An arginine juts from a helix of the target, an ACT domain-containing protein from Betaproteobacteria, beside a nonpolar patch and the exposed edge of a β-sheet. The starting design, a 66-residue minibinder, pairs its first strand with that edge and lays a helix across the patch.

Target sequence: MDLLVERVDVWAATIEDTPGGLANVLAALREAGADLQSIIARRAPEKPGTGVVFVTPLQGDRQIDAAAQVGFNVTRRLHSVRVMGRDRPGRAAELALKLADAGINLRGFSASVIGNQFVAYVAVDSLDDANRAIEALTKA

Starting binder sequence: GKVVIESIVILKEEDKDGTIVLMVYVKFIDKEGRPRSRFRVFEDKDKDEVFAMLFNFLERIARGEN

Predicted complex (target, then binder):
């Protein structure tokens, strides 16, 4: 399998959908000592003027407290799977089909290409569903 | 108008020699309402410096600069 598939806890917050709105949240987390490895943000079409930012990881009370201060829902982490690998045509559709074939209910699916790398976050309802997603995505 | 971030992906990696690499891909709507995208790679030995480069990049996008 040419994909790296990892179970991750992802934290989400609503932000202003501007570069400044994103920068303010990221700066606050970094000031609290967060060693952010992955950040994805997108507009929230259901609430104009806003977006949602997803970050991982957050560790320890200091970082969780800082996250709460800037609008993260720190009482509910997103059980998620991070998928990374080389991009190729149809990669996102391939992942979505595999998840659908496995019957996994998705709370969210975000896929992007950066350089020649494909990265996707799949948010699910439970840890068990995340484990099932890992199995489905690591089989050929 | 305002610049609106449609989506952004930021990935941080560390090379074997300790170099911090931040890959950034952003899709945004510029002040004229046109869809744009940018890809940048920032690197430094100091992760605070790498994130400073990111914040400067976001500020330039907000001002309509490259």
């Amino acid at each position: 399998m040419d994909l790296l598939v990892e179970r991750v806890d992802v934290w989400a917050a609503t932000i202003e959908d501007t570069p400044g709105g994103l920068a303010n949240v990221l700066a606050a987390l970094r000031e609290a000592g967060a060693d952010l490895q992955s950040i994805i943000a997108r507009r929230a079409p259901e609430k104009p003027g806003t977006g949602v930012v997803f970050v991982t990881p957050l560790q320890g009370d200091r970082q969780i407290d800082a996250a709460a201060q800037v609008g993260f829902n720190v009482t509910r982490r997103l059980h998620s799977v991070r998928v990374m690998g080389r991009d190729r045509p149809g990669r996102a559709a391939e992942l979505a089909l595999k998840l659908a074939d496995a019957g996994i209910n998705l709370r969210g699916f975000s896929a992007s290409v950066i350089g020649n790398q494909f990265v996707a976050y799949v948010a699910v309802d439970s840890l068990d569903d995340a484990n099932r997603a890992i199995e489905a995505l690591t089989k050929a | 108008g305002k610049v609106v971030i449609e989506s952004i992906v930021i990935l941080k990696e560390e090379d074997k020699d300790g170099t911090i690499v931040l890959m950034v891909y952003v899709k945004f709507i510029d002040k004229e309402g046109r869809p744009r995208s940018r890809f940048r790679v920032f690197e430094d030995k100091d992760k605070d410096e790498v994130f400073a480069m990111l914040f400067n990049f976001l500020e330039r996008i907000a001002r309509g600069e490259n």

All structures and binding changes here are computed, and only experiments could confirm them. Each candidate makes substitutions in the running best, initially the starting design. Residues belong to the binder unless assigned to the target.

## Lysine at 5

What does lysine in place of Ile5, on the first strand, do? Computed binding goes down. Ile5 rests against target Thr18, Pro19 and Leu22, with a backbone hydrogen bond to target Asp17. The lysine candidate has no reliable modelled placement, perhaps because a charge suits this largely nonpolar spot poorly.

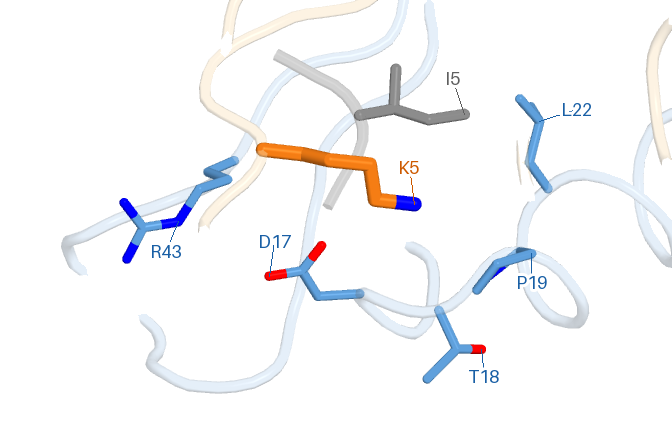
Lysine (orange) in place of Ile5 (gray), with target Asp17, Thr18, Pro19 and Leu22 (blue). Only one of the repeated predictions is pictured each time, with dashes for its possible hydrogen bonds; the discussion ignores those that don't recur across predictions.

## Aspartate at 27

Does aspartate in place of Lys27, on the second strand, matter? It lowers computed binding. Lys27 has no consistent contact with the target, so the contacts do not explain why this charge reversal leaves the binder's placement uncertain.

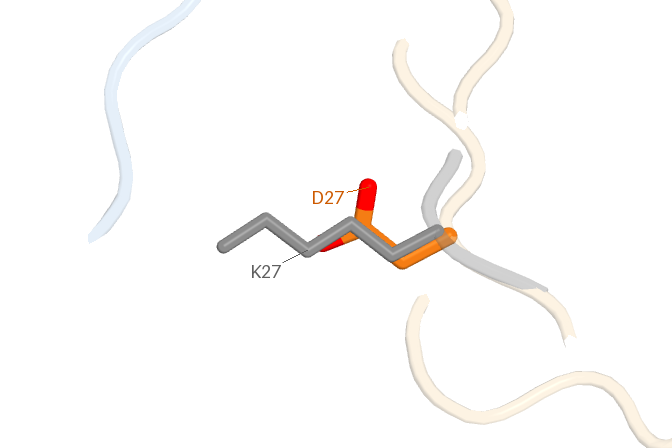
Aspartate in place of Lys27, with the candidate laid onto the earlier pose.

## Positions 54 and 55

How does the helix take valine in place of Leu54 and tyrosine in place of Phe55? Computed binding drops. Leu54 only grazes target Leu26, while Phe55 covers target Ala23, Leu26 and Ala27. No dependable complex emerges afterward. Burying a hydroxyl could be costly, or valine could weaken the helix.

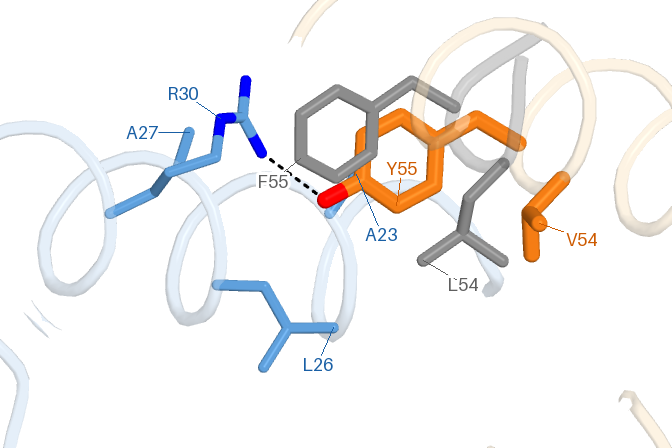
Valine in place of Leu54 and tyrosine in place of Phe55, near target Ala23, Leu26 and Ala27.

## Valine at 7, tyrosine at 51

What about valine in place of Ser7 with tyrosine in place of Phe51? The pair sends computed binding down. Ser7 on the strand touches target Arg42, and Phe51 on the helix lies against target Arg30, the jutting arginine. The new arrangement is unresolved, and neither substitution can be blamed alone.

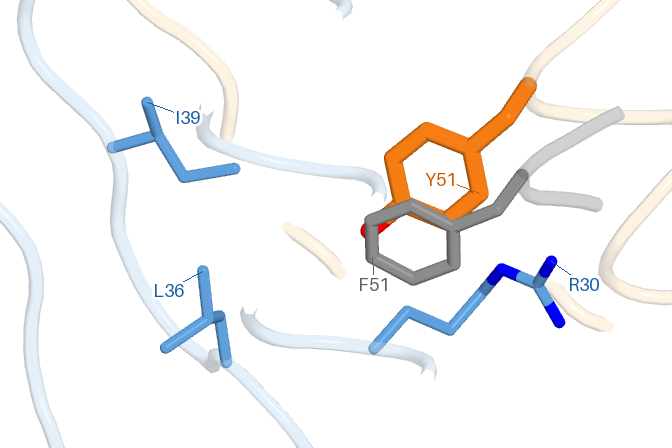
Tyrosine in place of Phe51, near target Arg30, Leu36 and Ile39.

## Phenylalanine at 8, isoleucine at 11

What follows from phenylalanine in place of Ile8 and isoleucine in place of Leu11? Computed binding falls. Ile8 meets target Leu22 and Ala41, pairing backbones with the latter, while Leu11 meets target Ser38 and Val119. The candidate cannot be placed reliably, possibly because the altered shapes disturb strand pairing.

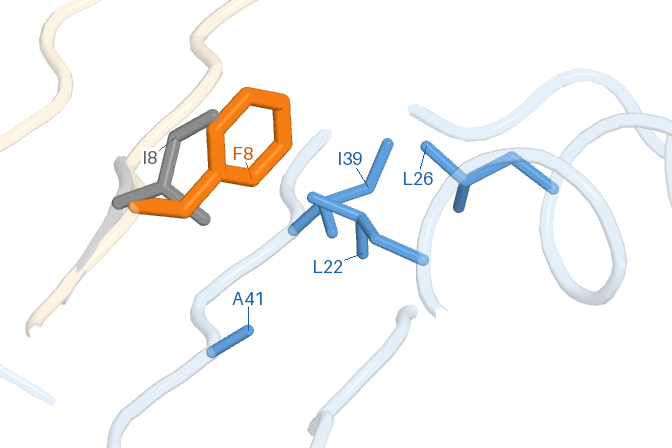
Phenylalanine in place of Ile8, near target Leu22, Leu26, Ile39 and Ala41.

## Glutamate at 5

How does glutamate in place of Ile5 fare? Computed binding declines. Isoleucine's fit against target Pro19 and Leu22 gives way to an uncertain placement. Both charges have now lost here, suggesting a preference for a nonpolar side chain.

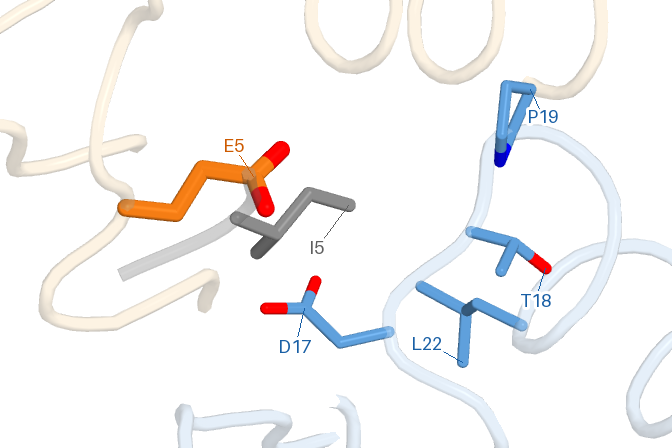
Glutamate in place of Ile5, near target Asp17, Thr18, Pro19 and Leu22.

## Tryptophan at 5

And tryptophan in place of Ile5? Again computed binding goes down, with no clear bound arrangement. Tryptophan is largely nonpolar but much bulkier than isoleucine, so size or shape probably also matters beside target Pro19.

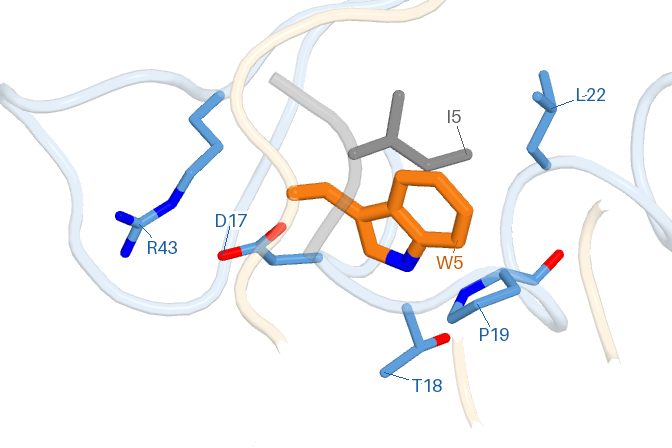
Tryptophan in place of Ile5, near target Thr18, Pro19, Leu22 and Arg43.

## Positions 8 and 51

What happens with tyrosine in place of Ile8 and asparagine in place of Phe51? Computed binding falls sharply. No trustworthy new contacts are available, but tyrosine may crowd the space Ile8 fills by target Leu22, and small, polar asparagine may lose the ring's packing against target Arg30.

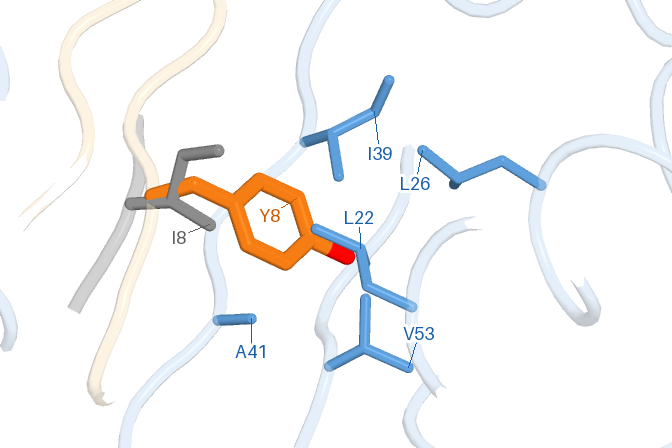
Tyrosine in place of Ile8, laid onto the earlier pose near target Leu22, Leu26, Ile39 and Ala41.

## Positions 13 and 47

What do histidine in place of Glu13 and glutamate in place of Lys47 bring? Computed binding goes up, and this becomes the running best. On the helix, position 47 trades a salt bridge with target Asp35 for packing and a salt bridge with target Arg30. On the strand, Glu13 brushes target Met84, whereas His13 has no steady partner.

Elsewhere, the helix gains contacts with target Pro19 and Leu22, while the binder's N-terminal end loses some of its own. The new charge pairing is a plausible cause, though it is not tested alone.

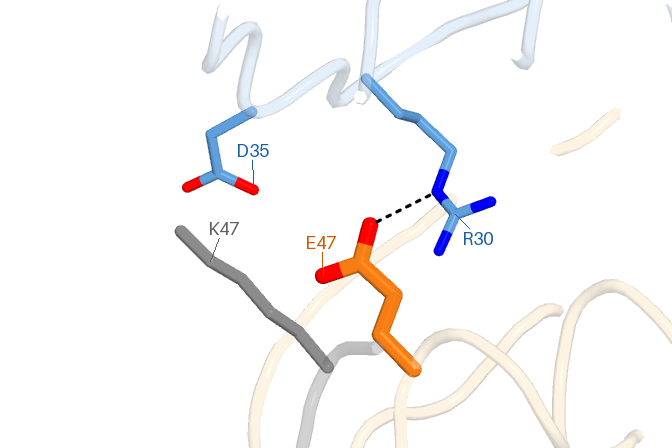
Glutamate in place of Lys47, with target Arg30 and Asp35.

## Positions 12 and 55

What comes of serine in place of Lys12 and tryptophan in place of Phe55? Computed binding decreases. Serine keeps the backbone hydrogen bond to target Gln37 but loses the salt bridge to target Asp35. Tryptophan retains target Leu22 and Ala23 and adds target Leu26, while Glu59 leaves target Pro19. The losses may outweigh the added packing.

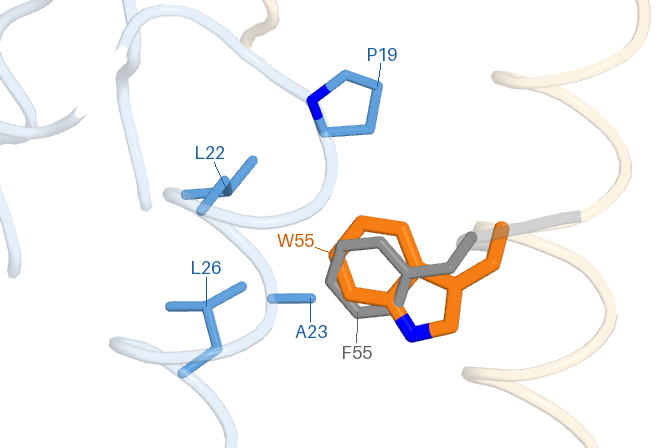
Tryptophan in place of Phe55, with target Pro19, Leu22, Ala23 and Leu26.

## Arginine at 14

Does arginine in place of Glu14, late in the first strand, change anything? It raises computed binding and is carried forward. Neither residue holds a steady target contact in this comparison. Phe55 picks up target Leu26, but the contacts offer no direct explanation.

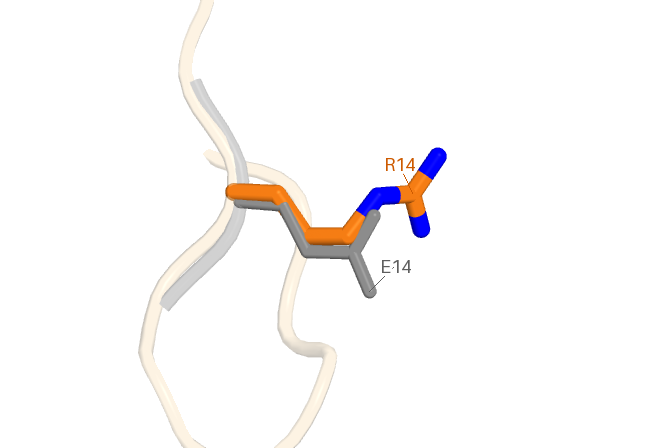
Arginine in place of Glu14, with no target residue close enough to draw.

## Glutamate at 51

What is the effect of glutamate in place of Phe51? Computed binding goes down steeply. The ring lies against target Leu26 and Arg30. Glutamate forms a salt bridge with that arginine but gives up the leucine, and Glu47 loses its own bridge. A charge pair here apparently cannot replace nonpolar packing.

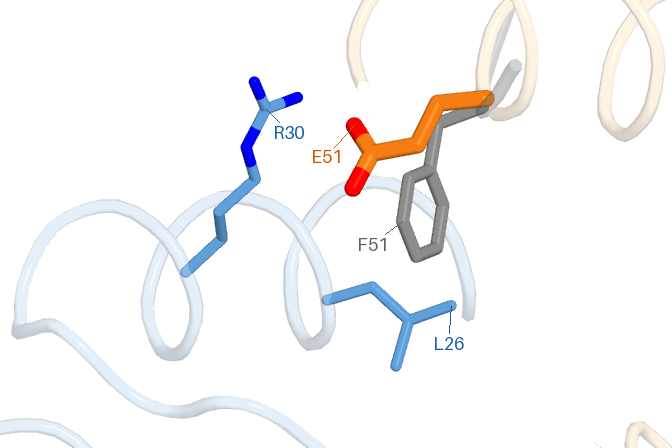
Glutamate in place of Phe51, with target Leu26 and Arg30.

## Leucine at 8, glutamine at 11

How do leucine in place of Ile8 and glutamine in place of Leu11 perform? There is a large drop in computed binding. Leu8 keeps the backbone bond to target Ala41 and adds contact with target Leu22. Gln11 exchanges packing against target Ser38, Ile114 and Val119 for a hydrogen bond to that serine, and the helix also loses contacts. Reduced nonpolar burial is a likely cause, though either substitution could contribute.

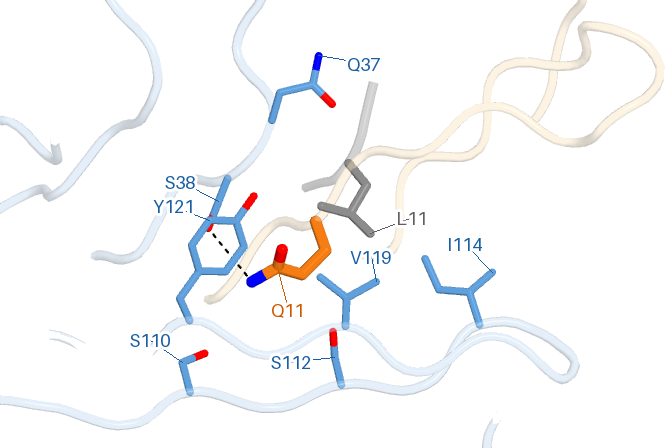
Glutamine in place of Leu11, with target Ser38, Ile114 and Val119.

## Glutamate at 7, tryptophan at 51

Where do glutamate in place of Ser7 and tryptophan in place of Phe51 lead? Computed binding rises, and both join the running best. Glu7 adds a salt bridge to the existing contact with target Arg42. Trp51 keeps target Leu26 and Arg30 under a broader ring. Charge pairing, extra ring surface or both may help.

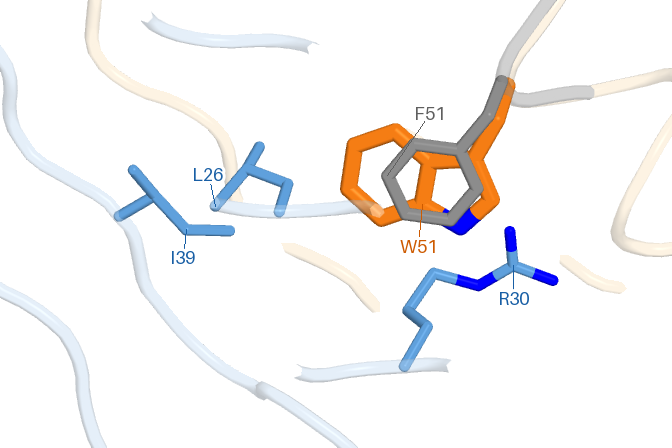
Tryptophan in place of Phe51, with target Leu26, Arg30 and Ile39.

## Leucine at 15

What does leucine in place of Asp15 do at the strand's end? Computed binding climbs, so the substitution stays. Aspartate has no steady partner, and leucine only skims target Val113. The benefit may be indirect: Glu7 gains a salt bridge to target Arg107 and Lys12 a backbone hydrogen bond to target Ser110, although some packing against target Leu22 and Ile114 disappears.

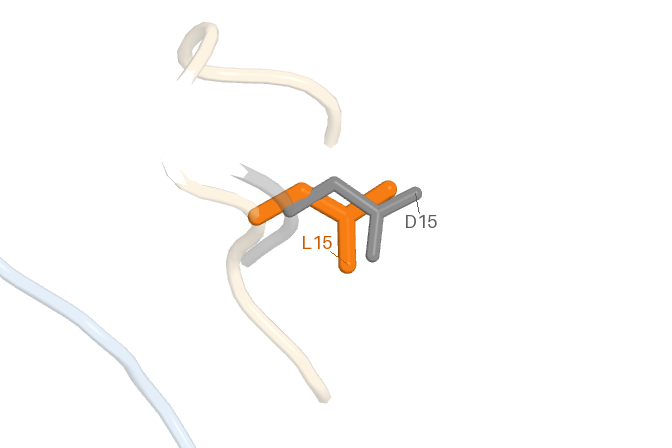
Leucine in place of Asp15, with the old binder laid onto the new pose.

## Positions 27 and 50

What about aspartate in place of Lys27 together with alanine in place of Val50, on the helix? Computed binding goes up, giving a new running best. Neither position steadily touches the target before or after. Glu7 gains target Ile40 and Lys12 loses its bond to target Ser110, which hardly explains the result. Asp27 alone loses in the starting design, so its effect may depend on context, or Ala50 may outweigh it.

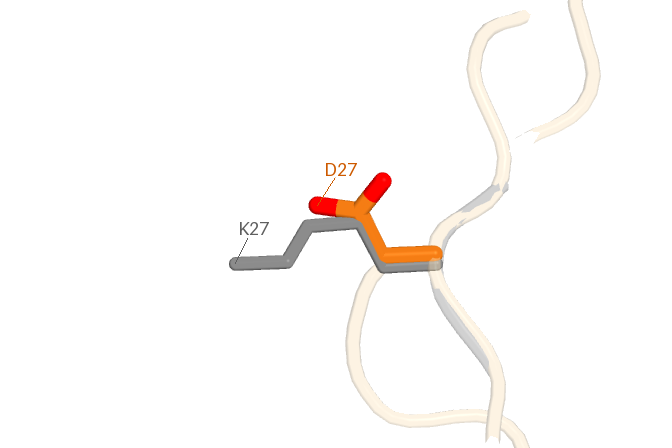
Aspartate in place of Lys27, with no target residue near enough to show.

## What the predictions favor

This last candidate is the overall best, with computed binding far above the start. It carries Glu7, His13, Arg14, Leu15, Asp27, Glu47, Ala50 and Trp51.

Final binder sequence: GKVVIEEIVILKHRLKDGTIVLMVYVDFIDKEGRPRSRFRVFEDKDEDEAWAMLFNFLERIARGEN

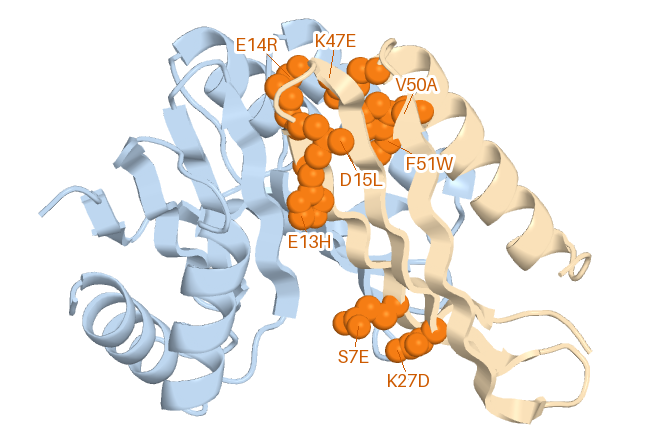
The final complex, with the target pale blue, the binder pale orange and side chains that differ from the start as orange spheres.

The predictions favor a strand whose positions 6, 8, 10 and 12 pair backbones with target Arg43, Ala41, Ile39 and Gln37. In the confidently modelled final complex, His13 and Arg14 also hydrogen-bond to a second target strand, around target Ala111 to Val113, contacts not seen when those substitutions first enter.

Along the strand, the favored design keeps aliphatic side chains: Ile5 by target Pro19, plus Ile8 and Leu11. Its helix sets aromatic rings at 51 and 55 over target Leu26 and its neighbors. Around this core, acids at 47 and 48 meet target Arg30, Glu6 meets target Arg43, Glu7 meets target Arg42 and Arg107, and Lys12 meets target Asp35.

The clearest things to avoid are charge or great bulk at 5 and an acid replacing the ring at 51. Paired substitutions also caution, less firmly, against rings at 8, a polar side chain at 11, replacing Phe55 and removing the positive charge at 12.